# Changing a minibinder against a HicB-like antitoxin

The target is a HicB-like antitoxin domain-containing protein from the Patescibacteria group.

Target sequence, possibly a single domain: MKIPKDKRIFPVIIEQDEDGFFVAINPTFSGCYSQGKTIEEALANVREATELCLEATAPADIGVPTNVSVHLITA

Starting binder sequence: QSIAELFRLALLRLFELGKTPEERRIQRKLMSAVRLWRRYRDEIGEEEREYLVERFGELAEETDDPELKALFEEMREQALEMPNQ

Folding the sequences together gives this model.
Amino acid sequence: MKIPKDKRIFPVIIEQDEDGFFVAINPTFSGCYSQGKTIEEALANVREATELCLEATAPADIGVPTNVSVHLITA
Amino acid sequence: QSIAELFRLALLRLFELGKTPEERRIQRKLMSAVRLWRRYRDEIGEEEREYLVERFGELAEETDDPELKALFEEMREQALEMPNQ
């Protein structure tokens, strides 16, 4: 699926903490995270956090990739 | 500083402090207040303004972190200055 030209794509990492909350992290911006009781809630909340980080960041300073992949490794 | 800048700084500080139950609770309250601010940022009714002012004041009292407290107090002051309906 191609990314629409007028939309920005952001990677989001989902973690589940020891209390069972889902923590969504957008690594594009320092500290851009939120949480929710479901993955869907966490994603909605981090979207709002991302939108605010975008408002706070000058357009020239935003490093938004056009193609994103996430890979898991073991160490 | 805009509310978006203050929110970003507060969120970053919360992330640095850790994702403990206390910080999680504060983050949820902060998100709720900023959501309302964004909905009414051009014009706000007196009832909504009073709600925001009270919420940011409560956030400032809930944290022992001086940096977060200062950020939440500034957010409270900016809510008082939002344009009236």

All structures and binding effects described here come from computational prediction, not from laboratory measurement.

## F7M+L11E

What happens when the binder's first helix takes F7M+L11E? The predicted effect is negative, and the starting design remains the parent sequence. Originally, F7 rests against target A49 and L52, and L11 against target G31 and Y33. The mutant cannot be placed reliably on the target. Burying a charge or losing an aromatic ring could each be responsible.

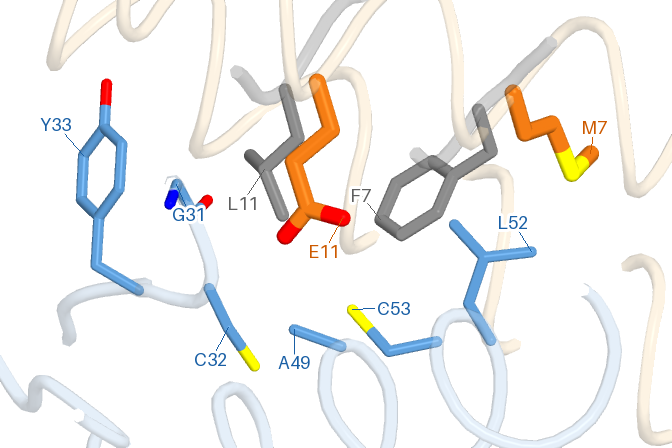
L11E and F7M, with old side chains gray, new ones orange, and target residues including G31, Y33, A49 and L52 blue. Only one of the repeated predictions is pictured each time, with dashes for its possible hydrogen bonds; only those that persist from model to model count as bonds in the text.

## L11Q+M31Q

How does a glutamine in each of the first two helices fare? L11Q+M31Q greatly outperforms the parent sequence in silico, and both changes are carried forward. Where leucine only made packing contacts, Q11 hydrogen-bonds to the backbone of target G31 and Y33. M31 leaned on target E48, whereas Q31 hydrogen-bonds to target S34, E48 and the backbone of N45. Neutral amides can both donate and accept hydrogen bonds, which probably suits these polar groups, though neither change can be credited alone.

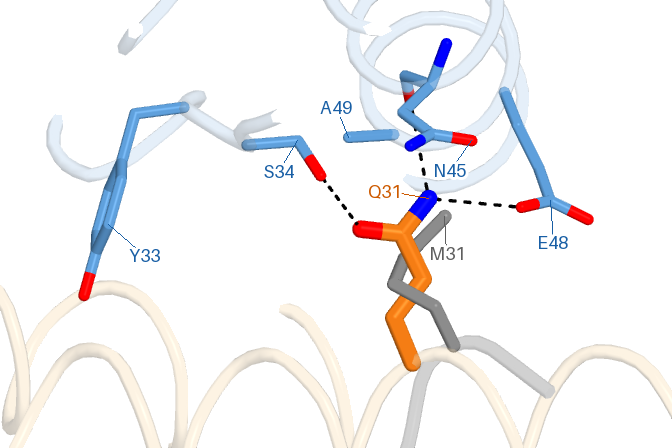
M31Q beside target S34, N45 and E48.

## A4S+F7A+R38F

What follows from A4S+F7A in the first helix with R38F in the second? The combination is predicted to be severely damaging and is dropped. In the parent sequence, A4 touches target E55 and A56, F7 meets target A49 and L52, and R38 forms a salt bridge with target E55. No dependable arrangement emerges for the mutant, perhaps because all three changes disturb contacts with the same target helix.

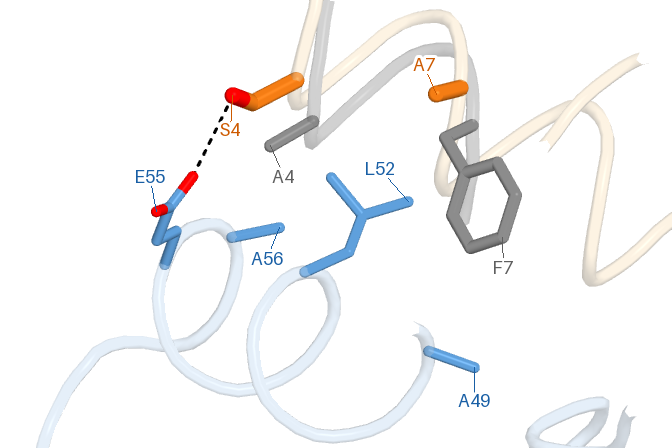
A4S and F7A near target A49, L52, E55 and A56.

## R8Q+R24K

What if two arginines become shorter residues, through R8Q+R24K? The pair is predicted to be advantageous and enters the parent sequence. In the first helix, R8 contacted target F29, C53, A56 and T57; Q8 keeps C53 and hydrogen-bonds to the backbone of target S30. In the second helix, K24 retains arginine's salt bridge to target D17, adding one to D19 and a backbone hydrogen bond to Q35. Either set of polar contacts could explain the gain.

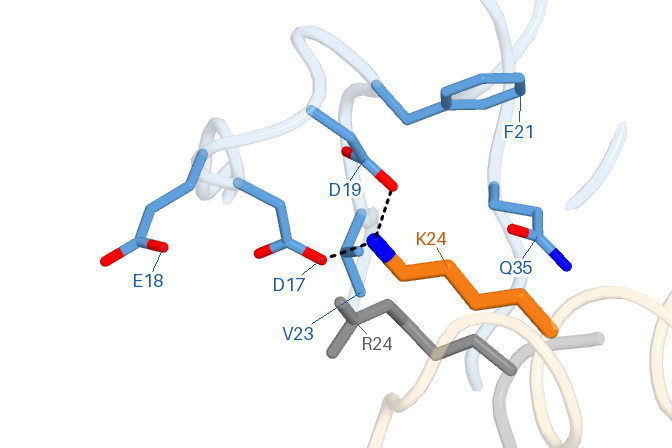
R24K among target D17, D19 and Q35.

## Q8A+L14F+K24L

How does the more hydrophobic Q8A+L14F+K24L compare? It underperforms in silico by a wide margin and is set aside. A8 loses the hydrogen bond to target S30, and L24 gives up the salt bridges to target D17 and D19. Both F14 and L24 settle against target Y33, but that added packing apparently cannot replace the polar interactions.

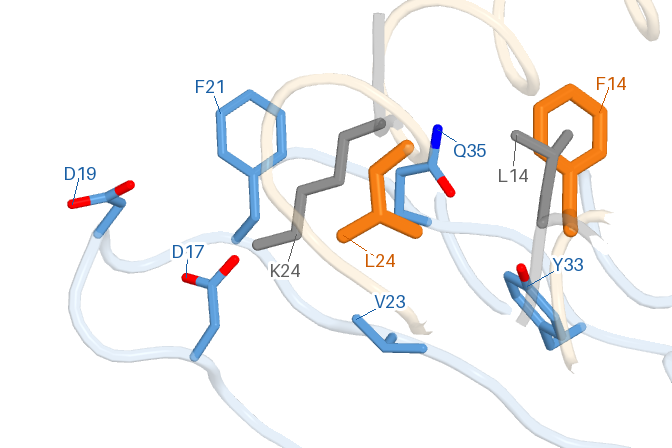
K24L and L14F with target D17, D19, Y33 and Q35.

## L12V+F15R

Does L12V+F15R, in the first helix, make a difference? It is predicted to be tolerated, with no clear gain, so the parent sequence stays. V12 touches target S30 as leucine did. F15 lay against target I25 and Y33; R15 keeps Y33 and forms a salt bridge with target E15. The new charge pairing may simply offset the lost ring.

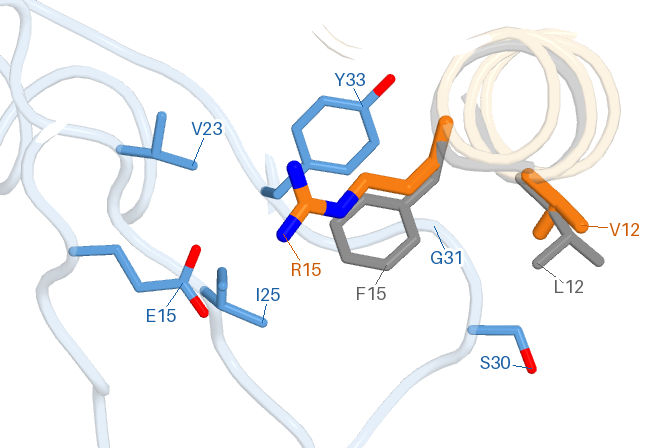
F15R and L12V near target E15, I25, S30 and Y33.

## A4V+F15R+K19L

And if F15R comes with A4V and K19L instead? The predicted effect is positive, and this mutant becomes the parent sequence. A4 only grazed the target helix, while the larger V4 sits against target C53 and A56. R15 lies along target I25 and Y33, like the phenylalanine before it. In the binder's loop, L19 gives up lysine's salt bridge to target E15, keeps V23 and adds Y33. Better nonpolar contact at positions 4 and 19 is a plausible cause, although neither change is tested alone.

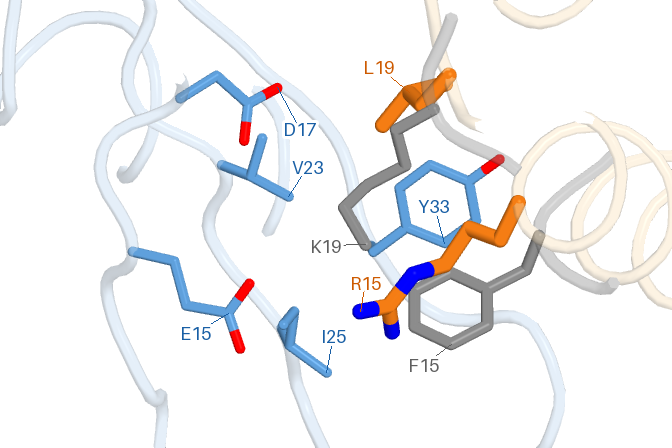
K19L and F15R beside target E15, V23, I25 and Y33.

## V4E+Q31N

What do an acid in the first helix and a shorter amide in the second do? V4E+Q31N is predicted to be strongly damaging and is not kept. E4 loses valine's contact with target C53 and brings a negative charge close to target E55. N31 still bonds to target S34 but no longer to E48 or the N45 backbone. Charge repulsion and insufficient reach may both contribute.

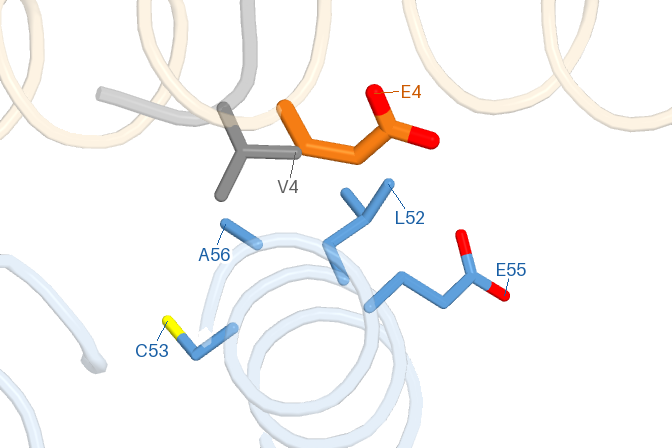
V4E next to target L52, C53, E55 and A56.

## V4E+L12R+Q31N

Does adding L12R to that pair alter the picture? The predicted effect is again very negative relative to the parent sequence, which stands. The extra change replaces a leucine that touches target G31, and now the binder has no trustworthy placement. Since the other two changes already do badly together, this says little about arginine itself.

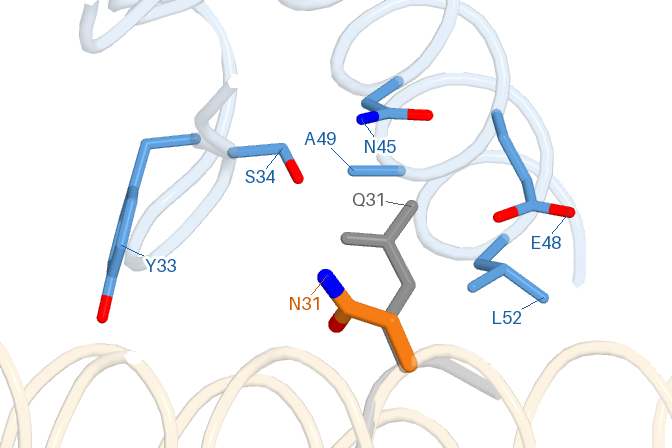
Q31N laid onto the parent sequence's pose, near target S34, N45 and E48.

## V34I+R38F

How does the second helix respond to V34I+R38F? The predicted effect is neutral, and neither change is adopted. I34 contacts target L52 just as valine did. F38 still touches target E55, but arginine's salt bridges to target E51 and E55 are gone. Those bridges seem dispensable here, hinting that A4S or F7A mattered more in the earlier mutant containing R38F.

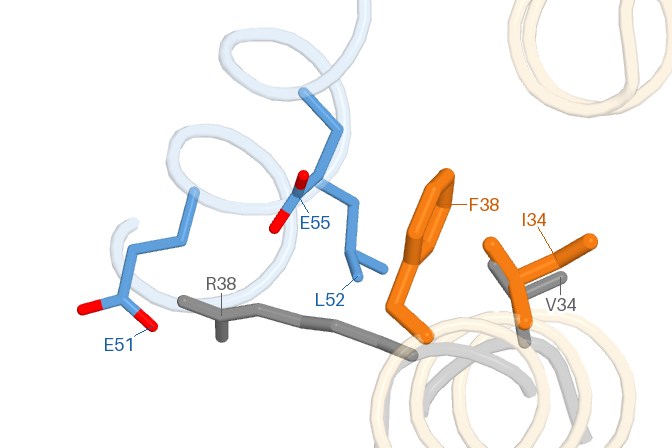
R38F and V34I with target E51, L52 and E55.

## E5L+P21K

What comes of E5L in the first helix and P21K in the second? The mutant heavily underperforms in silico and is discarded. E5 has no consistent target partner and P21 only brushes target D19, yet the mutant's position on the target becomes uncertain. The contacts do not explain this; an effect on the binder's own fold is one possibility.

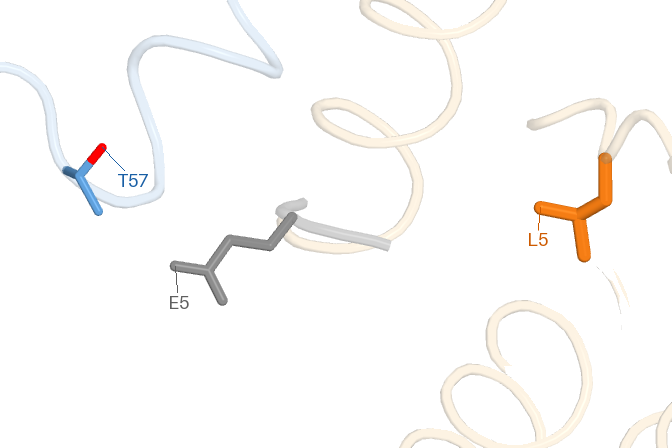
E5L laid onto the parent sequence's pose, with target T57.

## L14F+R15H

What about neighbouring rings in the first helix, from L14F+R15H? The pair is predicted to be damaging, leaving the parent sequence in place. F14, like leucine, hardly reaches target Y33. H15 loses arginine's contact with target I25 and only skims Y33, while binder Q31 loses its hydrogen bond to target E48. Histidine may be too short to cover this patch.

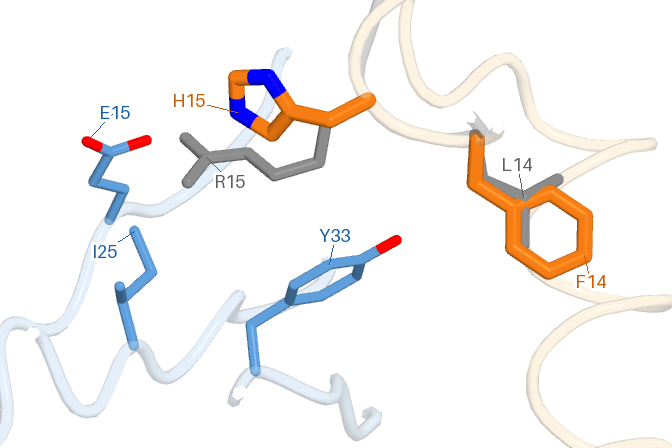
R15H and L14F near target E15, I25 and Y33.

## F7Y+R15V

How does the same helix take F7Y+R15V? The predicted effect is strongly negative, so neither change is retained. Y7 meets target L52 as phenylalanine did, while V15 keeps target Y33 but misses I25. The parallel with histidine suggests that reach matters at position 15, though tyrosine's added hydroxyl could also carry a cost.

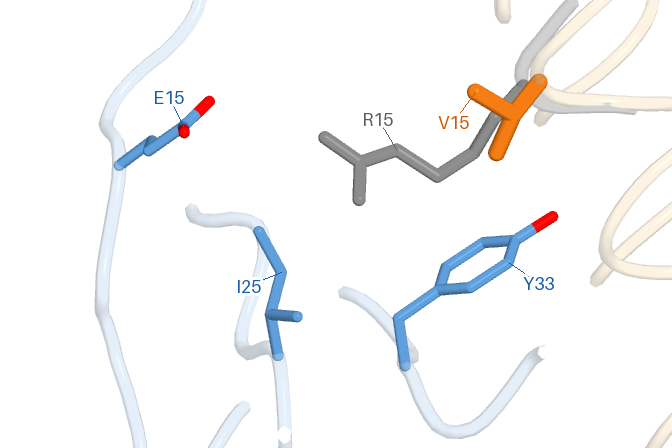
R15V beside target E15, I25 and Y33.

## L12E+Q27Y

What results from L12E in the first helix plus Q27Y in the second? The mutant is predicted to be highly damaging to binding and goes no further. In the parent sequence, L12 touches target G31, and Q27 lies against target Y33 while hydrogen-bonding to Q35. The mutant yields no reliable complex to inspect, but a bulky tyrosine might fit poorly in glutamine's place.

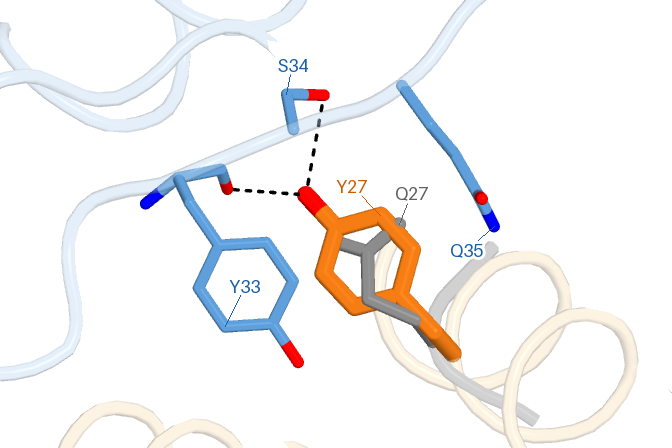
Q27Y laid onto the parent sequence's pose, by target Y33, S34 and Q35.

## R15K+R38K

Does it matter if lysine replaces an arginine in each of these helices? R15K+R38K is predicted to be tolerated, without displacing the parent sequence. K15 preserves the contacts with target I25 and Y33, supporting the idea that a long side chain serves there. K38 keeps the packing against target L52 and the salt bridge to E55, losing the bridge to E51.

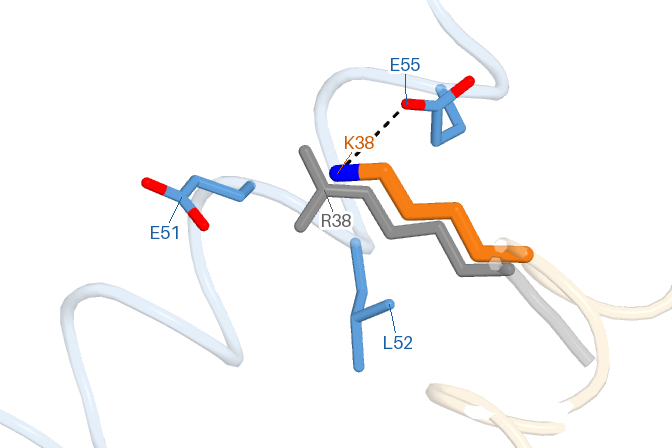
R38K with target E51, L52 and E55.

## V4I+L12E+R28E

Where does V4I+L12E in the first helix, with R28E in the second, lead? It performs about level with the parent sequence in silico and is not carried forward. I4 keeps target A56 and trades C53 for L52 and E55. E12 still touches target G31 and adds hydrogen bonds to its backbone and to target S30. Binder position 28 makes little contact either way. Tolerance of L12E here points to Q27Y as the likelier cause of that pair's earlier loss.

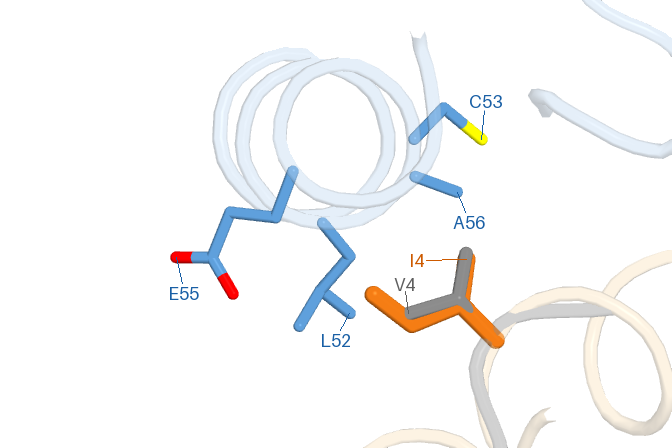
V4I near target L52, C53, E55 and A56.

## The resulting binder

The best design overall carries A4V+R8Q+L11Q+F15R+K19L+R24K+M31Q. It far outperforms the starting design in silico, and its interface is predicted with confidence.

Final sequence: QSIVELFQLAQLRLRELGLTPEEKRIQRKLQSAVRLWRRYRDEIGEEEREYLVERFGELAEETDDPELKALFEEMREQALEMPNQ

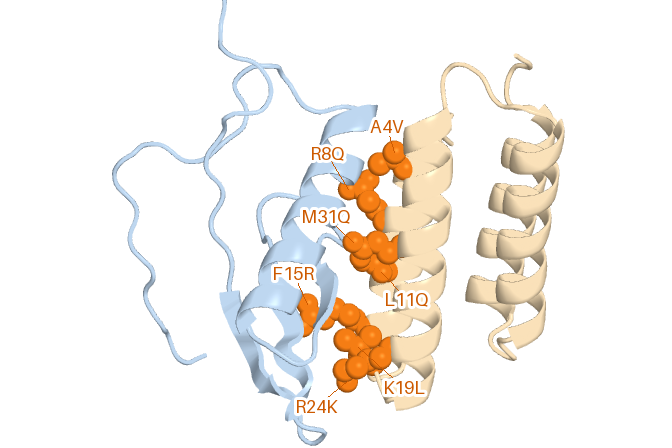
The whole final complex, with the target pale blue, the binder pale orange, and side chains that differ from the start as orange spheres.

## What this target wants from a binder

The predictions favor glutamines at binder positions 11 and 31, which together bring the largest gain: one bonds to the backbone of target G31 and Y33, the other to target S34, N45 and E48. They also favor binder Q8 beside target S30, Q27 beside target Q35, and K24 facing the target's acidic D17 and D19.

Around these polar contacts, the preferred binder has nonpolar side chains at 4, 7 and 34, against target L52, C53 and A56, and leucine at 19, against target V23 and Y33. Position 15 appears to need enough length to span target I25 and Y33, as arginine, lysine and phenylalanine do. Binder R35 and R41 pair with target E48 and E55 but are never varied, while positions 12 and 38 accept several kinds of residue.

Because changes always come in groups, the warnings are inferences. The predictions disfavor mutants with an acid at 4 or 11, a replacement for F7, a short residue at 15 or 31, leucine at 24 or tyrosine at 27, as well as E5L+P21K, even though those two positions scarcely meet the target.